Student: A serine sits in a short loop between strands of this target, and both antibody chains reach it. The target is a winged helix-turn-helix transcriptional regulator from Pseudonocardiaceae.

Target sequence: MSSEAAGLAAYERVAASIRAAVASGELGPGSRLPGNRDLAQQHGVSLPTLQKAVALLQEEGWLVPRASVGVYVSDDPPKDRPAVTLSDLRRAVVELRTAVSVIEERLDRLEGESNG

Starting antibody Fv: VH: QVQLVESGGGVVRPGRSLRLSCAASGFTFEFYIMNWVRQAPGKGLEWVAYIALSSKNIYYRDSVKGRFTISRDDSKNTLYLQMNSLRTEDTAVYYCARFGQIDTPNGFDINVMDVWGLGTTVTVSS VL: DIVMTQSPLSLSVTPGEPASISCRSSQSVLNEDGLNFLDWYLQKPGHSPQLLIYLASERFSGVPDRFSGSGSGTEYTLKISRVEAEDVGVYYCMQVLHDPYTFGQGTKLEIK

Backbone model:
Amino acid sequence: MSSEAAGLAAYERVAASIRAAVASGELGPGSRLPGNRDLAQQHGVSLPTLQKAVALLQEEGWLVPRASVGVYVSDDPPKDRPAVTLSDLRRAVVELRTAVSVIEERLDRLEGESNG
Amino acid sequence: QVQLVESGGGVVRPGRSLRLSCAASGFTFEFYIMNWVRQAPGKGLEWVAYIALSSKNIYYRDSVKGRFTISRDDSKNTLYLQMNSLRTEDTAVYYCARFGQIDTPNGFDINVMDVWGLGTTVTVSS
Amino acid sequence: DIVMTQSPLSLSVTPGEPASISCRSSQSVLNEDGLNFLDWYLQKPGHSPQLLIYLASERFSGVPDRFSGSGSGTEYTLKISRVEAEDVGVYYCMQVLHDPYTFGQGTKLEIK
């Protein structure tokens, strides 16, 4: 695992693995993705983790939902895409800022209660 | 408990606009394809639009294309339908519906409209 | 658009007797994997629709086993082996293979 991959959440590592399989042709254009439970088992992750990875890949254009029918590999997937995108990083930054804000608010309450 | 609640319906004159909202709770909204389905008074069901997890995967029935815009705000767990240039034939109860994922014995997933809201009424009359 | 044609449009049934509703599509809704993308919904009076059957023949969670679906390609049937009072409402078939998705006209089930 590269040093960049070591800093990724589980869903981001799963997304990177699927991206690489699509880019290499291991998962061909237009092919049907296995069901989420089977795919989660294959990657050794929980179902919610797999769902988050699949959602990210749909947002990025690697996977295409056919509404009621299932999820497919895009016929025109993104090219020259890194394992971690700017979108991935922006999302992580937003989540961290939100978590920090919540922690700061809780800390302020605890310090206020101690002083009061 | 999984729940969908529509709002924003009302009585308007032809040519006006309305914005419908569908508030979702009890599930991870961002993982689901969402639909609008409508039902004119005394008539059958009519599918209107869906929006997938990406803004690139949006589809409308032809009669509303160019007038209606489906959108979602995942941070607020809310689905929207912006309805412009309303016509009398748009008069209906509007339902939002979730495409829930079903595992099949074949090892594929499919989606079905497993959860529906209670509907919000839109009346377009002169 | 794929036209979904239901028959009959209205049905009046004695409690405990069977009921059968047909649905015909103007094009096949059988996909390349051998799956029939035909769903059945029930709308009880004053309620939003609820899913009964998906993939032509699969009962949705919590649906009583007196409901069954069959068919393939362009011809589909919903059967209720013993109609109960709670089955009153309007039944819709829906094809979900081809955009735009389309419903049948509905079949109103009433108790005699």

How is that serine held?

Tutor: Every structure and outcome here is computed, with nothing measured in an assay. Numbering runs sequentially along each chain, and antibody residues are marked heavy or light. Target S68 and its neighbour A67 are surrounded by heavy I33, Y50, F99 and N111 and light V96 and Y101. Elsewhere, heavy F31 and L53 lean on a target helix, while heavy D103 and light D33 form salt bridges with target R37 and R32, respectively.

Student: The first step is heavy F31H + heavy S54N + light N31E. The phenylalanine rests on target Q51 and K52, the serine grazes Q58 and E59, and the asparagine grazes R32 and V69. What happens?

Tutor: Predicted affinity is lower, so the starting design remains the template, the one we build on. No reliable pose emerges, leaving no contacts to explain the loss.

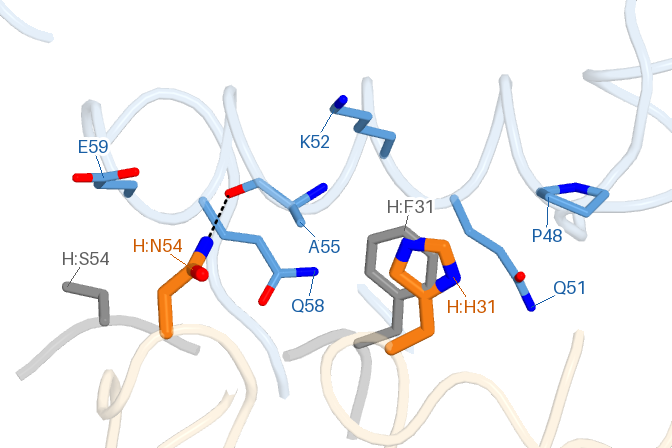
Heavy F31H and S54N near target Q51, K52, Q58 and E59, with old side chains gray, new ones orange and target residues blue. Here and below, any dashes link polar atoms that lie close in one sampled model; the text follows the consensus of the predictions, so the two can differ.

Student: And light N31H alone, replacing that asparagine at the edge of target R32 and V69?

Tutor: Predicted affinity increases, and this becomes the template. The histidine settles against target V69, probably because a ring offers more surface to a nonpolar neighbour. Heavy F108 also gains target L33 and P34, and heavy S54 gains E59, though heavy F99 leaves S68.

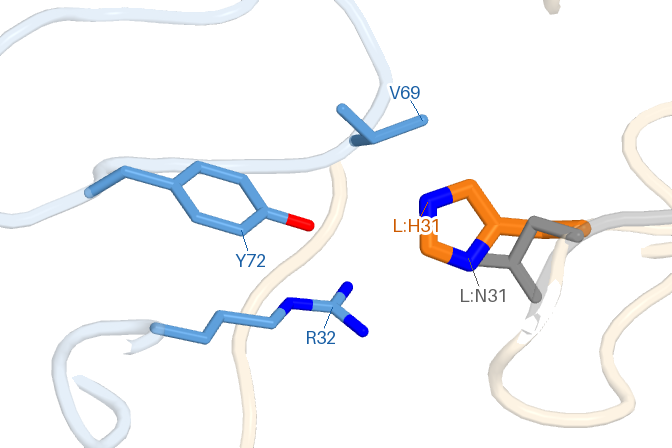
Light N31H beside target R32, V69 and Y72.

Student: What about heavy S54G + K56S + D109S? The serine and lysine touch target E59, while the aspartate lies on G35 and hydrogen-bonds to the N36 backbone.

Tutor: The set is predicted to be tolerated, without a gain, so the template stays. Heavy G54 has no stable partner, heavy S56 only brushes target P65, and heavy S109 keeps just G35. The lost contacts may be dispensable, or offset by a new hydrogen bond from light Y101 to target S68.

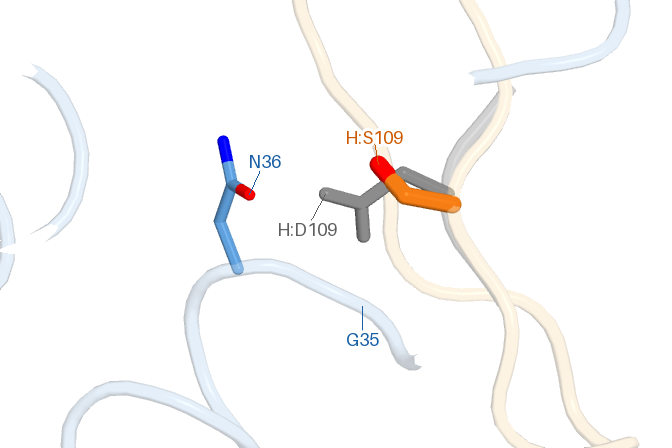
Heavy D109S beside target G35 and N36.

Student: Next is heavy N57Y + light V29L. The asparagine sits against target P65, and the valine has no lasting contact.

Tutor: Predicted affinity is higher, and both mutations carry forward. Heavy Y57 spreads across target Q58, V64 and P65 and hydrogen-bonds to the L63 backbone, while light L29 stays off the target. A broad ring with a polar tip plausibly explains the gain, although it is not tested alone.

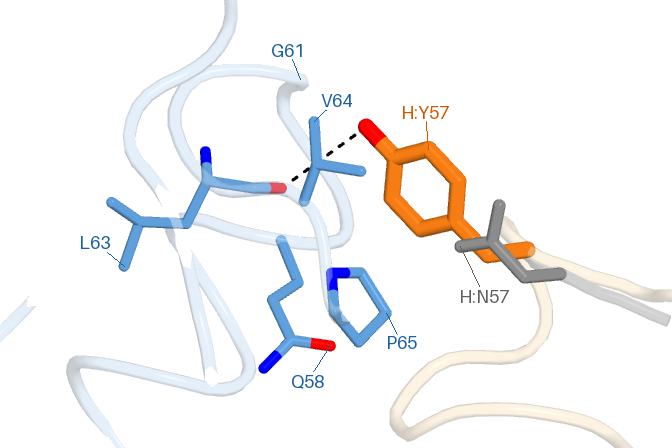
Heavy N57Y among target Q58, L63, V64 and P65.

Student: In heavy T104I + light L35E, neither original residue steadily touches the target. How does that fare?

Tutor: The pair is predicted to be advantageous and joins the template. Neither new residue makes a steady contact either, though heavy D103 gains packing against target R37. The contacts leave this gain largely unexplained; added negative charge may suit the site's arginines.

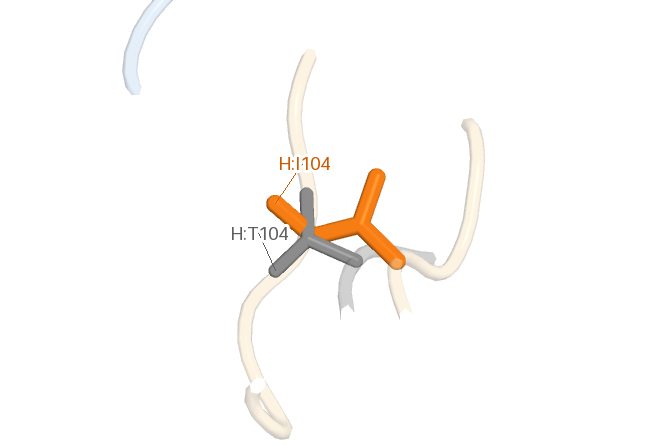
Heavy T104I, with the old binder overlaid on the new pose and no target residue near enough to draw.

Student: Heavy D109 now touches target G35, bonds to the N36 backbone, and bonds through its own backbone to R32. What does heavy D109N do?

Tutor: Predicted affinity is essentially unchanged, and the template keeps aspartate. Asparagine retains target G35 but loses those hydrogen bonds. Meanwhile light H31 meets target R32 and light E35 forms a salt bridge with it, which may compensate. The aspartate's charge seems unnecessary.

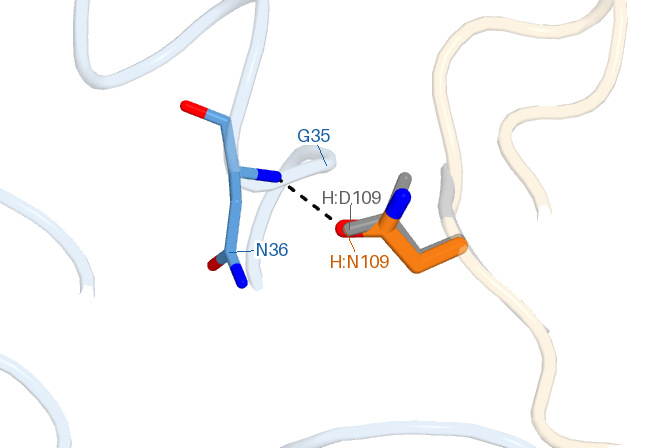
Heavy D109N next to target G35 and N36.

Student: Then comes heavy Y50V + S54H + F108Q. The tyrosine contacts target A67, the serine E59, and the phenylalanine R32, L33 and P34.

Tutor: Predicted affinity decreases sharply, and the set is dropped. The antibody cannot be placed with confidence. Stripping aromatic rings from separate patches could be costly, but no single mutation can be blamed.

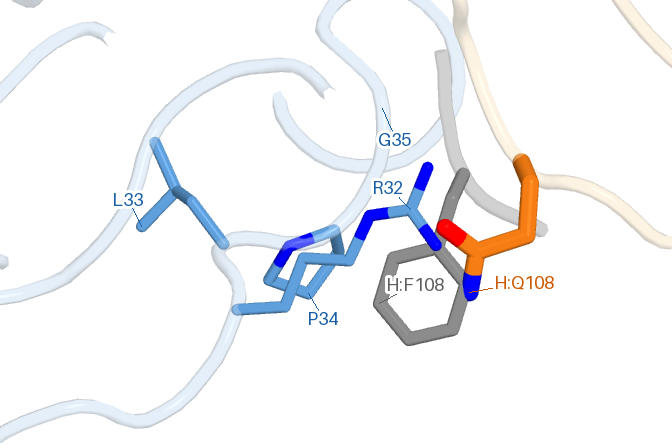
Heavy F108Q, overlaid on the earlier design's pose, by target R32, L33 and P34.

Student: What about heavy F108Q + N111Y? The phenylalanine covers target R32 to P34, and the asparagine nestles against A67 and S68, bonding to their backbones.

Tutor: This is predicted to be damaging, so the template stands. Heavy Q108 hydrogen-bonds to target R32 but gives up L33 and P34. Heavy Y111 reaches target G70 but loses the bond to A67. Either the missing nonpolar cover or the missing bond could account for it.

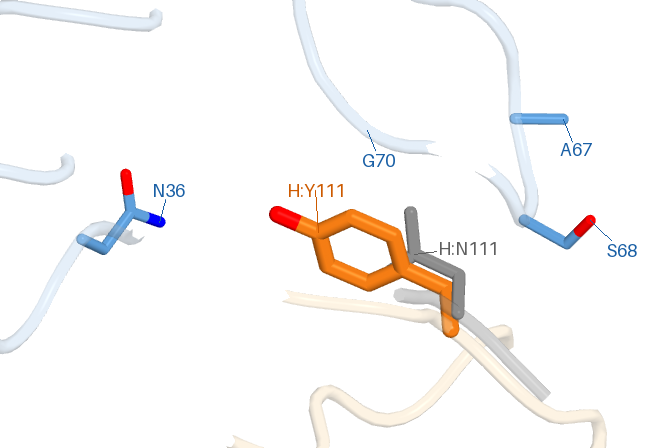
Heavy N111Y near target N36, A67, S68 and G70.

Student: Another step is heavy Y50F + heavy N111K + light F37L. The originals contact target A67, the A67 and S68 backbones, and V69, respectively.

Tutor: Predicted affinity is much lower, and none is kept. Without a trustworthy pose, I can only suggest that a long, charged lysine fits poorly against this enclosed loop, or that altering the surrounding aromatics loosens the fit.

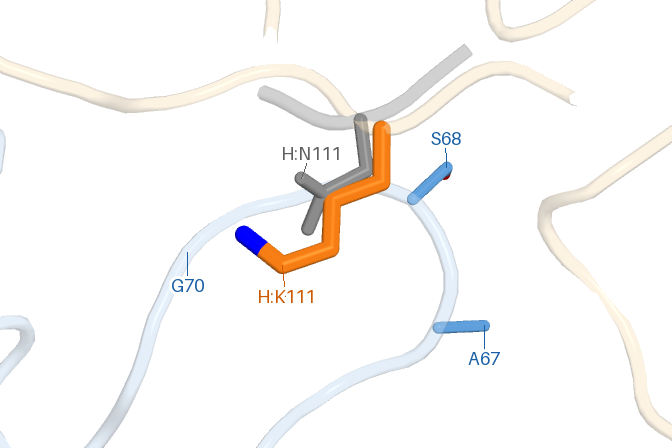
Heavy N111K by target A67, S68 and G70.

Student: And heavy I33W + light H31Q? The isoleucine touches target A67, and the histidine at this point hydrogen-bonds to Y72.

Tutor: Predicted affinity decreases, leaving the template as it is. Light Q31 keeps the bond to target Y72 and touches V69, while heavy W33 spans P65 and A67. However, heavy A52 leaves target P65, heavy S54 leaves E59, and heavy Y57 loses its bond to L63. The bulky tryptophan may be displacing its neighbours.

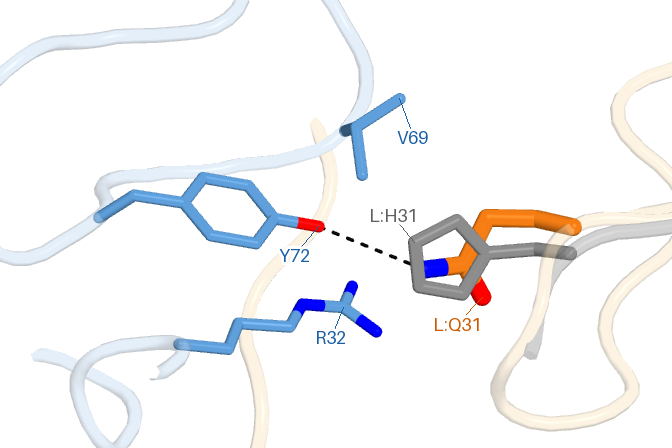
Light H31Q beside target R32, V69 and Y72.

Student: How about heavy F31Y + K56S? The phenylalanine lies against target P48, Q51 and K52, and the lysine against E59.

Tutor: The pair is predicted to be severely damaging and is discarded. Heavy Y31 loses target P48, heavy S56 touches Q58 instead of E59, and heavy Y57 loses its bond to L63. Since heavy K56S appears in an earlier tolerated set, suspicion falls on the tyrosine's added hydroxyl, though the template has since changed.

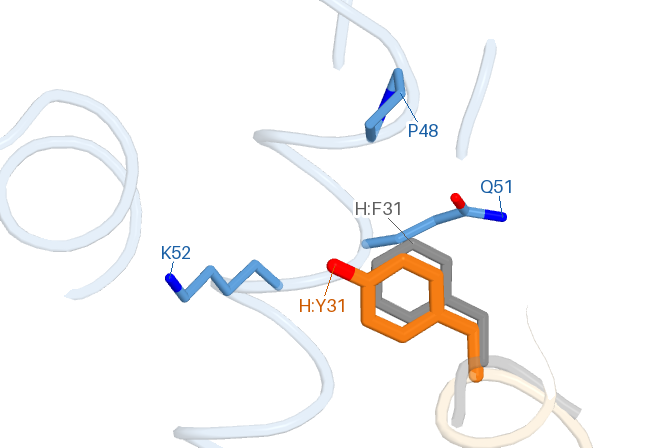
Heavy F31Y against target P48, Q51 and K52.

Student: Heavy K56F + light F37A replaces that lysine on target E59 and the phenylalanine on V69. What follows?

Tutor: A large drop in predicted affinity, so neither is adopted. The pose is too uncertain to read. Alanine probably cannot cover target V69 as a ring does, but the heavy mutation may contribute too.

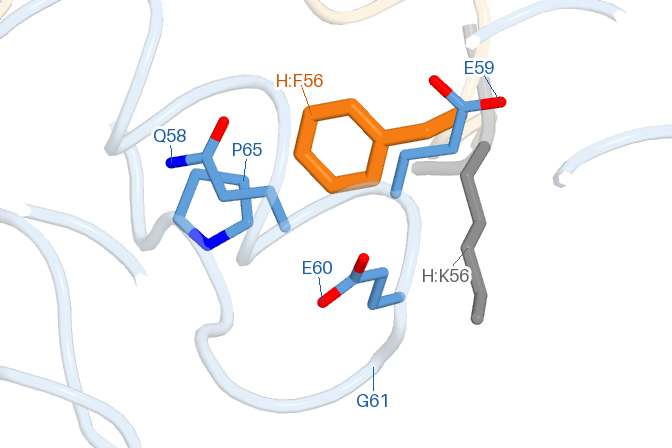
Heavy K56F near target Q58, E59, E60 and P65.

Student: Heavy I110 only skims target R32 and S68. What does heavy I110R do?

Tutor: Predicted affinity is far lower, so isoleucine stays. The arginine just brushes target S68, and heavy F108 loses P34, although light Y101 gains a bond to S68. Such small shifts hardly explain the size. Positive charge near target R32 may be unfavorable, or isoleucine may support the shape of its own loop.

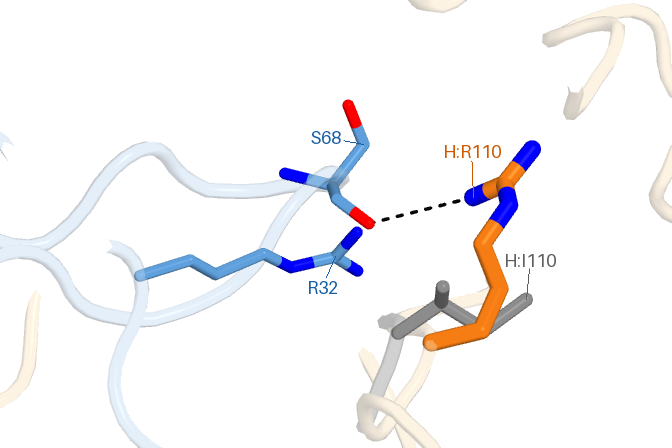
Heavy I110R near target R32 and S68.

Student: Consider heavy D103Q + heavy N111H + light H31Y. The aspartate pairs with target R37, the asparagine bonds to A67 and S68, and the histidine bonds to Y72.

Tutor: Together they are predicted to be tolerated, with no advantage, so the template holds. Heavy Q103 trades the salt bridge for a hydrogen bond to target D38. Heavy H111 preserves the loop bonds and adds target G70, while light Y31 bonds to R66 and Y72 and touches V69. Heavy D109 loses its bond to target R32. Gains and losses may cancel.

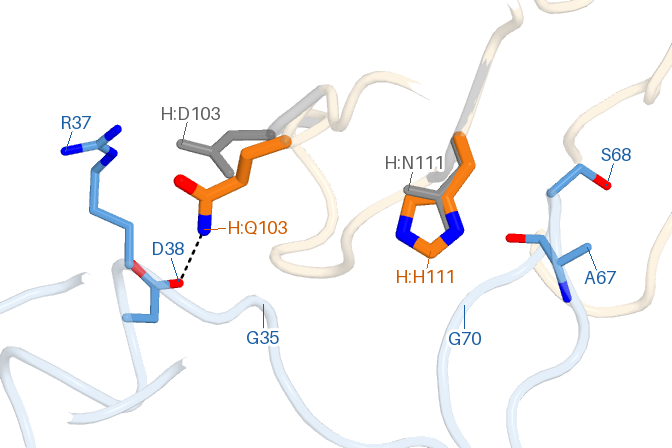
Heavy N111H and D103Q with target R37, D38, A67 and S68.

Student: What of heavy Y57L + light D33G? The tyrosine covers target Q58, V64 and P65 and bonds to L63, and the aspartate pairs with R32.

Tutor: Predicted affinity is lower, and both are set aside. Heavy L57 reaches only target P65, and light G33 has no stable contact. Light E35 takes up a salt bridge with target R32, so the lost tyrosine may matter more, though this step cannot separate them.

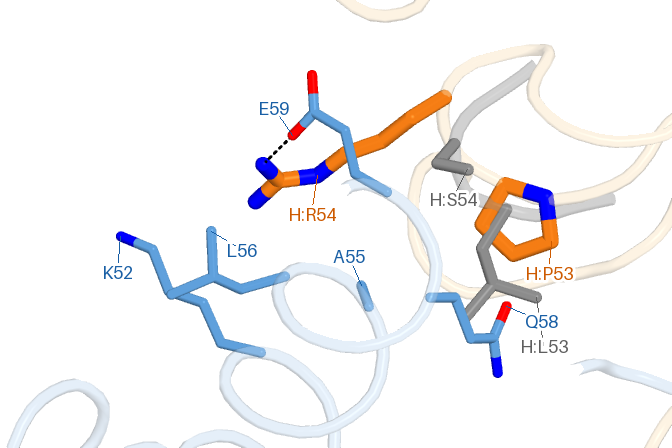
Heavy L53P and S54R, introduced next, near target K52, A55, Q58 and E59.

Student: Just before that pair in the order of steps, on the same template, comes heavy L53P + S54R + I110P. The leucine touches target A55, the serine touches E59, and the isoleucine skims R32 and S68.

Tutor: Predicted affinity decreases steeply, and nothing is retained. No dependable pose results. Prolines restrict the backbone and might distort both binding loops, but the arginine cannot be cleared.

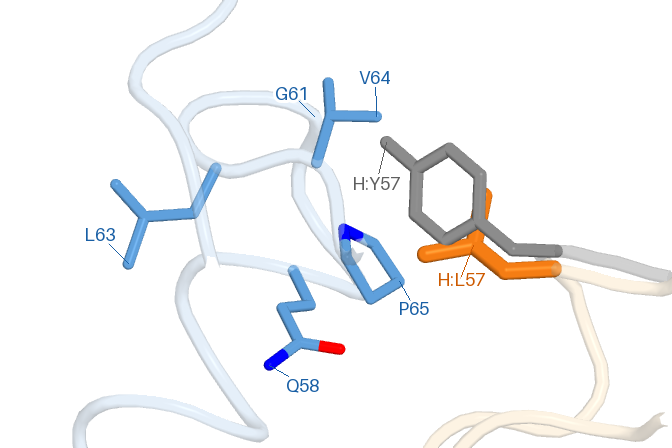
Heavy Y57L among target Q58, L63, V64 and P65.

Student: And heavy Y32T + heavy L53Q + light Y101L? The heavy tyrosine has no steady contact, the leucine touches target A55, and the light tyrosine rests on A67 and bonds to the S68 backbone.

Tutor: Predicted affinity increases, making this the template. Heavy Q53 keeps target A55 and adds Q58, heavy T32 stays off the target, and light L101 keeps A67 without the hydrogen bond. Target S68 also loses its bond from light V96, but gains one from heavy N111 and packing from heavy F99. Heavy D109 loses its bond to target R32. Glutamine may suit the partly polar helix, but the credit belongs to the set.

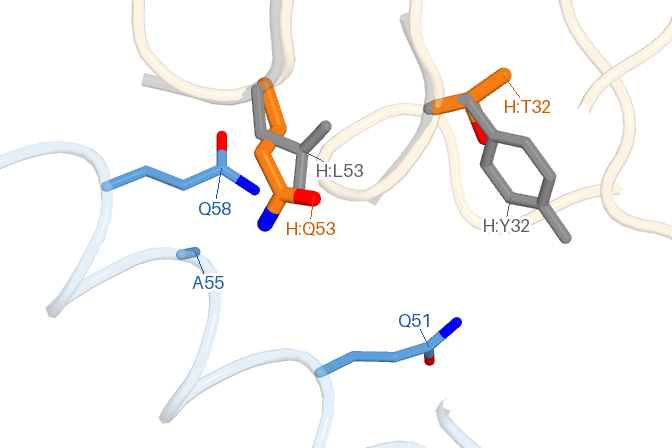
Heavy L53Q and Y32T near target Q51, A55 and Q58.

Student: Which design is best overall?

Tutor: This last one, with predicted affinity far higher than the start and a confidently modelled interface. It carries heavy Y32T + L53Q + N57Y + T104I and light V29L + N31H + L35E + Y101L.

Final sequence: VH: QVQLVESGGGVVRPGRSLRLSCAASGFTFEFTIMNWVRQAPGKGLEWVAYIAQSSKYIYYRDSVKGRFTISRDDSKNTLYLQMNSLRTEDTAVYYCARFGQIDIPNGFDINVMDVWGLGTTVTVSS VL: DIVMTQSPLSLSVTPGEPASISCRSSQSLLHEDGENFLDWYLQKPGHSPQLLIYLASERFSGVPDRFSGSGSGTEYTLKISRVEAEDVGVYYCMQVLHDPLTFGQGTKLEIK

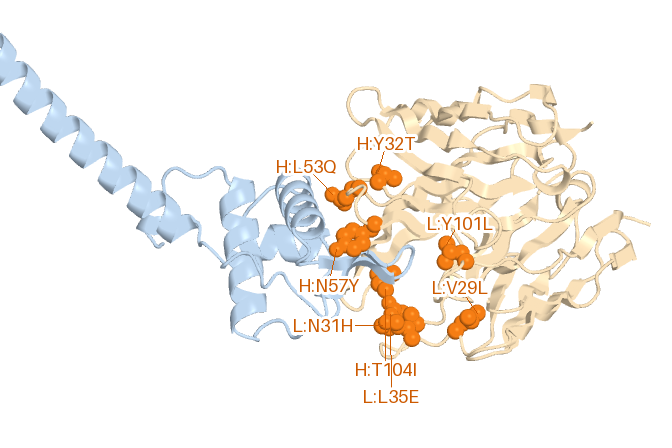
The final complex, with the target pale blue, the binder pale orange and side chains that differ from the start as orange spheres.

Student: So what does this target want from a binder?

Tutor: The predictions favor a snug enclosure of target A67, S68 and V69, with nonpolar or aromatic side chains at heavy 33, 50 and 99 and light 37 and 101. Heavy 111 suits a compact hydrogen bonder, such as asparagine or histidine. Histidine at light 31 is the only gain isolated by a single mutation.

Around that centre, they favor tyrosine at heavy 57 along the target strand, phenylalanine at heavy 31 and perhaps glutamine at heavy 53 on the helix, and phenylalanine at heavy 108 over target R32 to P34. Acidic residues at light 33 and 35 and heavy 103 complement the target's arginines, though the last appears replaceable, as does heavy D109.

They disfavor arginine at heavy 110. Less certainly, because those mutations come in groups, they also disfavor shrinking the rings at heavy 50, 57 and 108 or light 37, enlarging heavy 33, making heavy 31 more polar, and placing proline at heavy 53 or 110.